# Substitutions in a minibinder against human POP5

The target is human ribonuclease P/MRP protein subunit POP5.

Target sequence: MVRFKHRYLLCELVSDDPRCRLSLDDRVLSSLVRDTIARVHGTFGAAACSIGFAVRYLNAYTGIVLLRCRKEFYQLVWSALPFITYLENKGHRYPCFFNTLHVGGTIRTCQKFLIQYNRRQLLILLQNCTDEGEREAIQKSVTRSCLLEEEEESGEEAAEAME

Starting binder sequence: ALKTKIIKLKTHLQKLIKKLKKHQKQLIQTKNTKKKIHLKQKIQKLQTTITKLKTQIIQLEIIIFKP

This is the structural model for those sequences.
Amino acid sequence: MVRFKHRYLLCELVSDDPRCRLSLDDRVLSSLVRDTIARVHGTFGAAACSIGFAVRYLNAYTGIVLLRCRKEFYQLVWSALPFITYLENKGHRYPCFFNTLHVGGTIRTCQKFLIQYNRRQLLILLQNCTDEGEREAIQKSVTRSCLLEEEEESGEEAAEAME
Amino acid sequence: ALKTKIIKLKTHLQKLIKKLKKHQKQLIQTKNTKKKIHLKQKIQKLQTTITKLKTQIIQLEIIIFKP
Repeated sequence: MVRFKHRYLLCELVSDDPRCRLSLDDRVLSSLVRDTIARVHGTFGAAACSIGFAVRYLNAYTGIVLLRCRKEFYQLVWSALPFITYLENKGHRYPCFFNTLHVGGTIRTCQKFLIQYNRRQLLILLQNCTDEGEREAIQKSVTRSCLLEEEEESGEEAAEAME
Repeated sequence: ALKTKIIKLKTHLQKLIKKLKKHQKQLIQTKNTKKKIHLKQKIQKLQTTITKLKTQIIQLEIIIFKP
């Protein structure tokens, strides 16, 4: 068995106009990242990074992206992301940037981070909320975030924590 | 049922994004100060609702997004 060691880059693709992301799919995003790596690190750097590179998750509605990279080359991928400063959509350029949220060794550690990150956003919304009905809905979402985190620990490693 | 709820939330999010863009375009074209303030308030409320929907979608997709 060949042992493959990967790193996962959990990113948020941030833009002022979320519509620029709606036509994005795994293929378009992969091409954008690969082309950027070639521009920044040359064709040999791009070839090295292509081994084991994949878009493992893309939600064009939220901008959440999970990139798989080989352990040996993930820093080349990571260092190229800041040079992506716009997306093209229907002939227009929309300013954007990648915000790398977490670098993990497994998809599960990236999931755990994403749950915590999402909770942080919910707490900010709750802090600024003035409508009582909306506050209650946000509080329910915070509670669900805590339950989801407990389920991930239970389904993965929470049993070991009890022993 | 969970996939259906995610689709409904994504559809709703797309609708709100279109509405936000429409108001942002109107804001650029409007010169009336009182009307600008009203549009900015609508835009802020839409942005808050959009963020809320994004967090709901993320929570639901984490359940589906398993290794």

All structures and binding effects described here are computed predictions, not measurements.

## K21I+T55N

The first candidate replaces Lys21 in the binder's first helix and Thr55 in its second. Neither has assignable contacts, because the starting design has no reliable placement on POP5. Taken together, the substitutions appear binding-neutral in the prediction. The placement stays uncertain, and the starting design remains the parent sequence, the best so far and the basis for the next candidate.

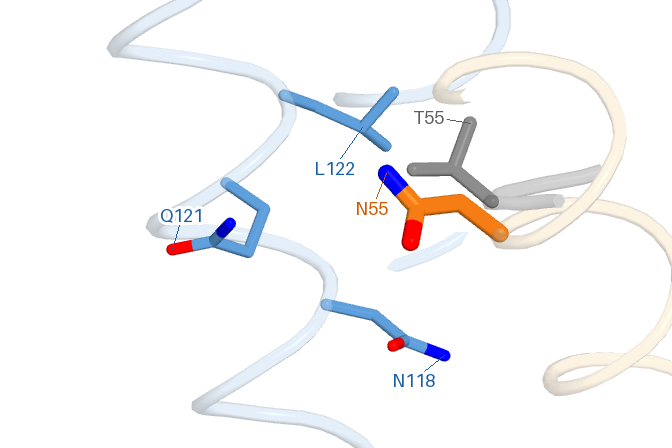
T55N near target Asn118, Gln121 and Leu122, with the old side chain in gray, the new one in orange and target residues in blue. Each close-up shows one of several predicted models, with close polar atoms joined by dashes; the text follows the consensus of the predictions, so the two can differ.

## T49K

Binder Thr49, in helix 2 and without defined partners, becomes lysine. Carrying T49K, the binder is predicted to bind about like the parent sequence. Its position remains unresolved, and the parent sequence stands.

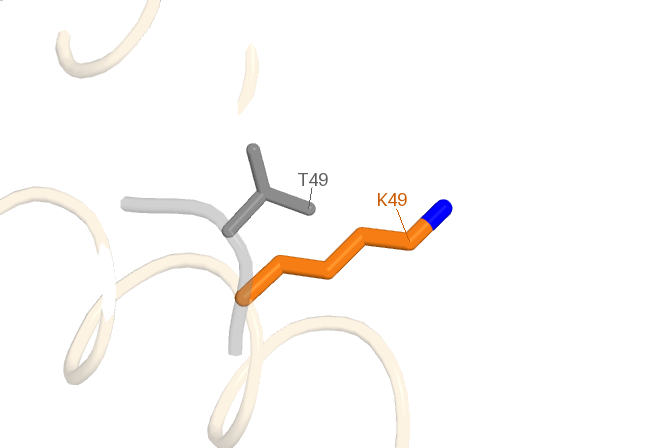
T49K, with no target residue close enough to draw.

## Q14K+F65K

Lysines replace binder Gln14 in helix 1 and Phe65 in the C-terminal loop, both with unknown contacts. Predicted affinity is as poor as that of the parent sequence. The added charges bring no definite binding mode and are dropped.

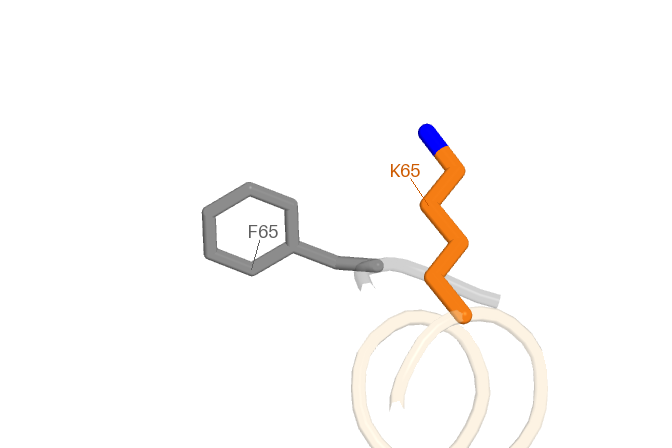
F65K, with the old binder laid onto the new pose and no target residue within drawing range.

## F65I

Here binder Phe65 trades its ring for a branched aliphatic side chain. On its own, F65I appears roughly neutral for modelled binding. There is still no trustworthy interface, and phenylalanine stays.

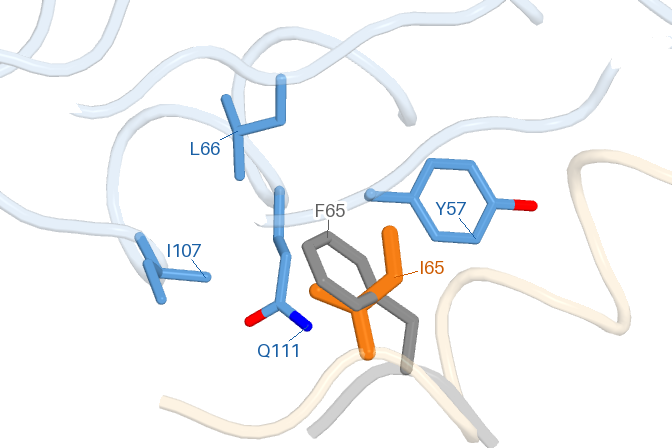
F65I near target Tyr57, Leu66, Ile107 and Gln111.

## E61I

Binder Glu61, in helix 2 with no established contacts, becomes a hydrophobic isoleucine. The candidate is expected to bind as poorly as the parent sequence. Removing the charge does not settle the pose, and glutamate is retained.

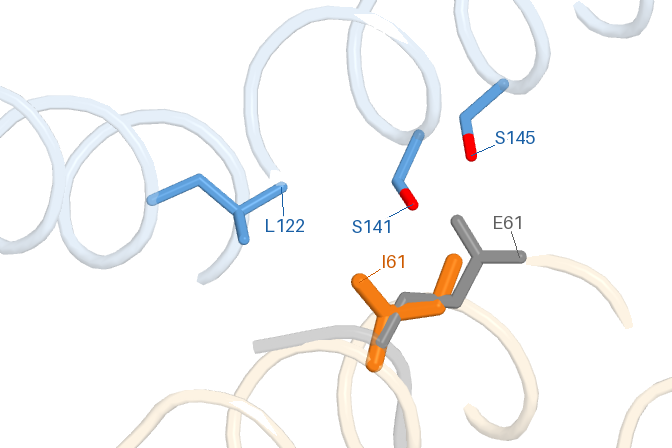
E61I near target Leu122, Ser141 and Ser145, with the old binder superposed on the new pose.

## F65L

Leucine now takes the place of binder Phe65. Computed affinity shows no departure from the parent sequence, which is kept. Aromatic, aliphatic and basic side chains here all leave the docking uncertain.

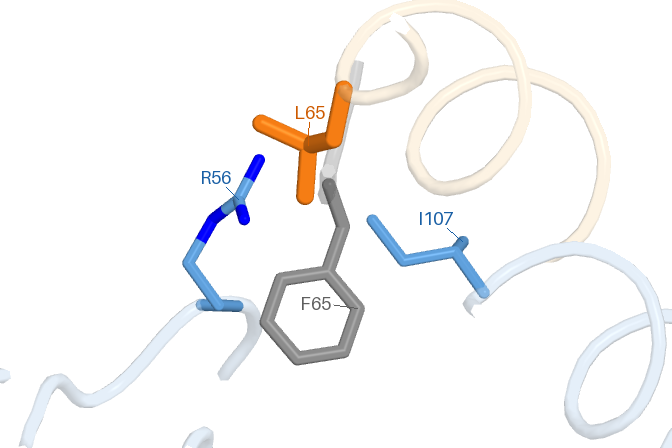
F65L near target Arg56 and Ile107, with the old binder overlaid on the new pose.

## I58Y

Binder Ile58, in helix 2 with undetermined neighbors, becomes a bulkier tyrosine. Taken alone, I58Y is predicted to be binding-neutral. No credible site emerges for the ring, and it is not carried forward.

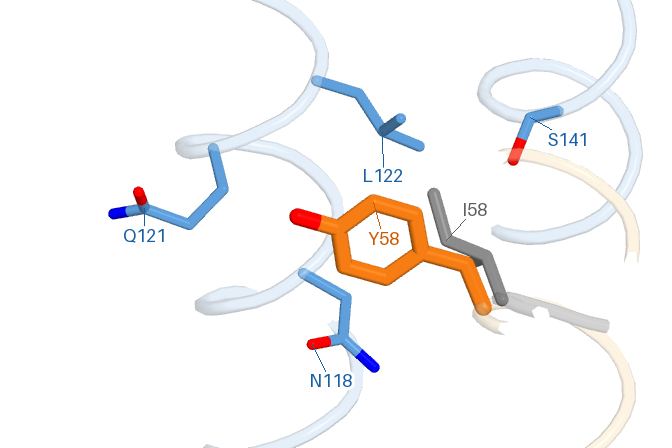
I58Y near target Asn118, Gln121, Leu122 and Ser141, with the old binder laid onto the new pose.

## Q56T

Binder Gln56, also in helix 2 and unplaced, shortens to threonine. With Q56T, modelled binding stays as poor as before. The interface remains undefined, so the parent sequence is unchanged.

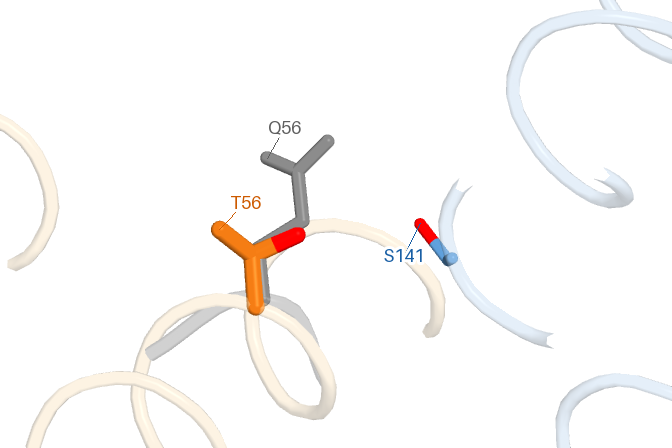
Q56T beside target Ser141.

## K54G

This substitution removes the side chain of binder Lys54, a helix 2 residue with no assigned partner. Predicted affinity does not move, and lysine stays. Glycine usually destabilizes helices, but such a cost could go unseen when neither design docks convincingly.

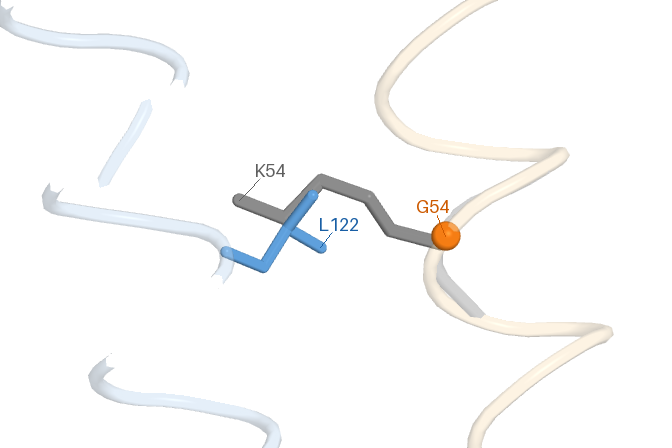
K54G near target Leu122, with the old binder superposed on the new pose.

## K54Q

The same lysine becomes glutamine, which is uncharged and comfortable in a helix. By itself, K54Q appears neutral in the calculation. The binder still lacks a dependable pose, and the substitution is set aside.

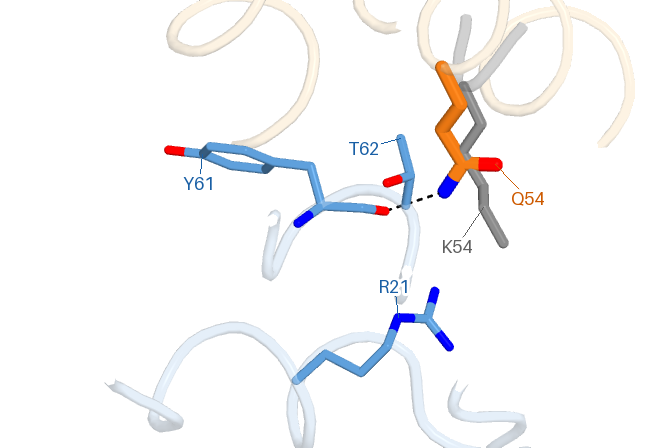
K54Q near target Arg21, Tyr61 and Thr62.

## K52H

Binder Lys52, in helix 2 and without reliable contacts, becomes histidine. Carrying K52H, the binder is predicted to bind far better than the parent sequence.

There is now a pose worth interpreting. His52 lies against target Ala137 and Ile138 and hydrogen-bonds to Ser141 on the same helical surface. A compact ring with polar nitrogens plausibly suits this spot, covering the nonpolar side chains while pairing with the hydroxyl, which a long, flexible, charged lysine would do less readily. This candidate becomes the parent sequence.

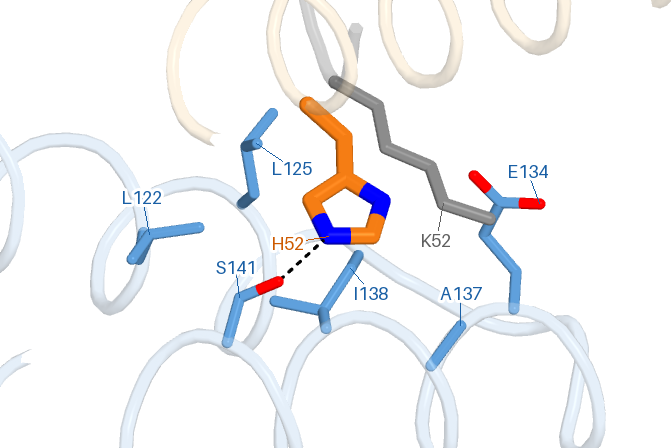
K52H among target Leu122, Leu125, Glu134, Ala137, Ile138 and Ser141.

## E61N

Asparagine replaces binder Glu61, which in the parent sequence hydrogen-bonds to the target's strand residues Tyr57 and Asn59 and also rests against that tyrosine. Computed affinity shows a large decline.

The binder again has no reliable placement. Asparagine is shorter and uncharged, so it probably cannot reproduce the carboxylate's hydrogen bonds. The earlier neutrality of E61I is consistent with this, since that background had no settled interface to lose. Glu61 stays.

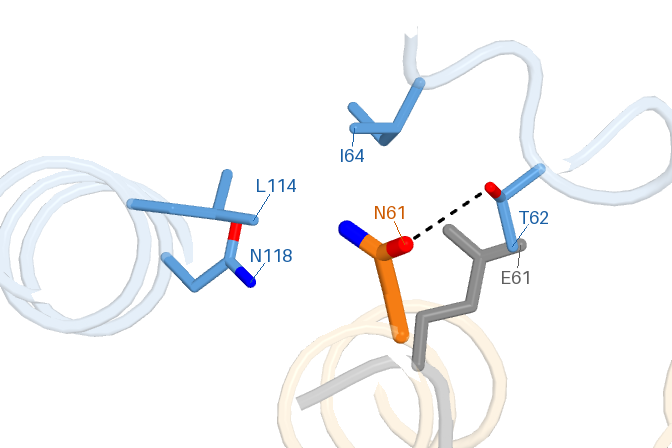
E61N near target Thr62, Ile64, Leu114 and Asn118, with the old binder overlaid on the new pose.

## I17E+T49K

Binder Ile17, in helix 1 against target Pro18, becomes glutamate, while binder Thr49, which only grazes target Glu134, becomes lysine. Together, the substitutions are predicted to favor binding.

Glu17 keeps the contact with Pro18 and adds a salt bridge to target Arg21. Lys49 remains only marginally in touch with Glu134, and binder Pro67 loses its packing against target Ile107. The salt bridge is the likeliest explanation, but I17E is never tested alone, and T49K was tested alone only in a binder with no settled pose, so the gain belongs to the pair. Both enter the parent sequence.

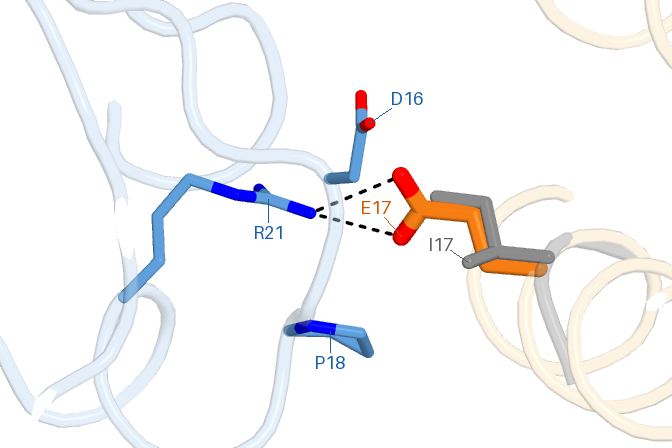
I17E near target Asp16, Pro18 and Arg21.

## E61K+K66Q

This candidate reverses the charge of binder Glu61, the hydrogen-bond partner of target Tyr57 and Asn59, and puts glutamine at binder Lys66, a loop residue that brushes target Gln111. With both, the binder is expected to bind far worse than the parent sequence.

The pose changes. Lys61 forms a salt bridge with target Glu12 and lies against target Thr62 and Ile64, while Gln66 has no persistent partner. Loss of the glutamate's hydrogen bonds is a reasonable suspect given E61N, although K66Q may contribute. A new salt bridge is therefore no guarantee of a better interface. Neither substitution is kept.

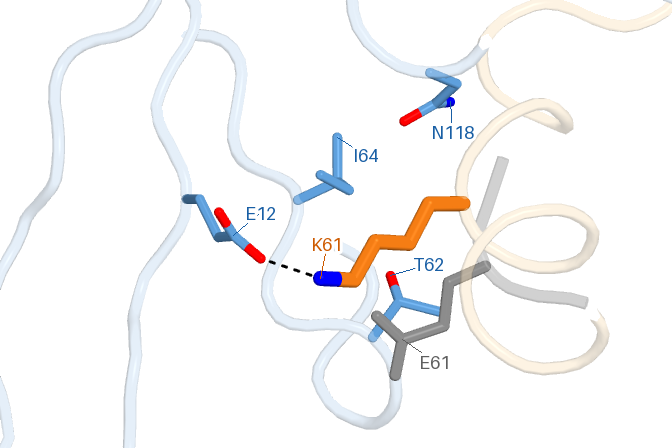
E61K near target Glu12, Thr62, Ile64 and Asn118, with the old binder laid onto the new pose.

## K10Q

Binder Lys10, in helix 1, leans on Tyr61 in a target loop and is changed to glutamine. Predicted affinity improves over the parent sequence.

Gln10 packs against the same tyrosine. Elsewhere, binder Lys21 gains contact with target Asp17 and binder Glu61 packs against target Tyr57, while binder Gln14 comes away from target Tyr61. A neutral amide may let the helices seat a little differently, though the contact at position 10 does not itself explain the gain. K10Q joins the parent sequence.

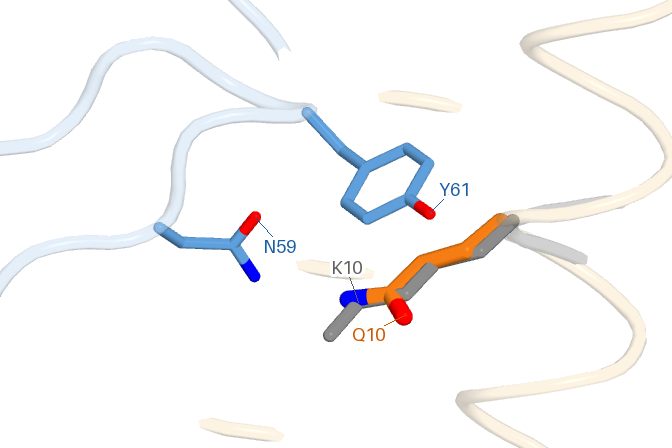
K10Q near target Asn59 and Tyr61.

## L13I+P67A

Binder Leu13, in helix 1 against target Tyr61, becomes isoleucine. The binder's terminal Pro67, which is back against target Ile107 in the current parent sequence, becomes alanine. Taken together, the substitutions probably disfavor binding, though the prediction leaves some doubt.

Ile13 only skims target Arg21 and Tyr61, and Ala67 scarcely reaches target Arg56. Binder Gln14 leaves target Leu22 to pack and hydrogen-bond with target Tyr61, and binder Lys45 meets target Asp131. Binder Lys21 and Lys54 lose their respective contacts with target Asp17 and Thr62. Looser packing at the substituted sites may outweigh the gains, but their effects cannot be separated. The parent sequence is retained.

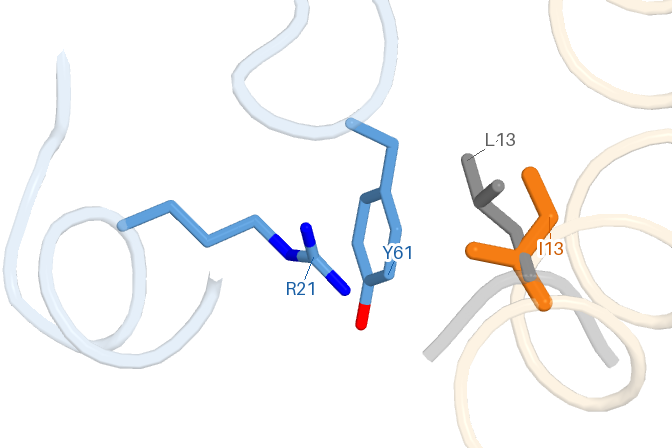
L13I near target Arg21 and Tyr61.

## K10Q+I17E+T49K+K52H

The highest-ranked variant carries these four substitutions. It is predicted to bind far better than the starting design, with moderate confidence in its modelled interface.

Final binder sequence: ALKTKIIKLQTHLQKLEKKLKKHQKQLIQTKNTKKKIHLKQKIQKLQTKITHLKTQIIQLEIIIFKP

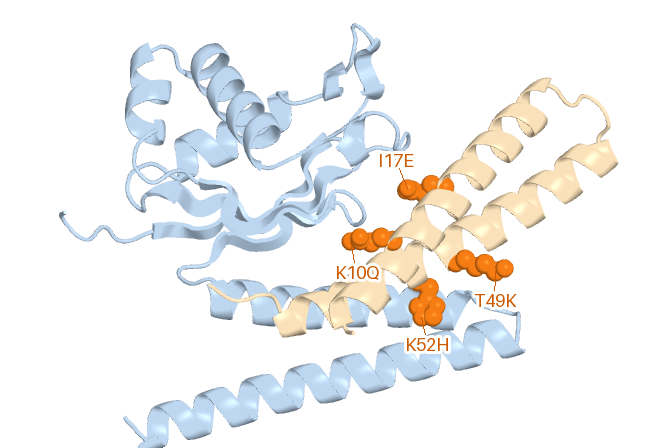
The whole final complex, with the target in pale blue, the binder in pale orange and the side chains changed by K10Q+I17E+T49K+K52H as orange spheres.

## What POP5 wants from a binder

The predictions favor two polar anchors on binder helix 2, and these have the clearest support. One is histidine at position 52, fitted against target Ala137, Ile138 and Ser141. The other is glutamate at position 61, reaching target Tyr57 and Asn59.

Around them, the model shows a largely nonpolar face. Binder Thr48 and Thr51 meet target Leu125, while binder Ile57, Ile58, Ile62 and Ile63 collectively cover target Thr62, Ile64, Leu114, Ile115 and Leu148. Binder Thr55 and Gln59 add hydrogen bonds to target Asn118, and binder Phe65 rests on target Tyr57. These preferences come from the structure alone, since neutral results in a poorly placed binder say little about what a position tolerates.

On helix 1, the predictions favor glutamine over lysine at position 10, beside target Tyr61. They also favor glutamate at position 17, facing target Arg21, at least when paired with binder Lys49. They argue against shortening and neutralizing binder Glu61, against reversing its charge alongside K66Q and, more tentatively, against replacing binder Leu13 and Pro67 together with side chains that pack less closely.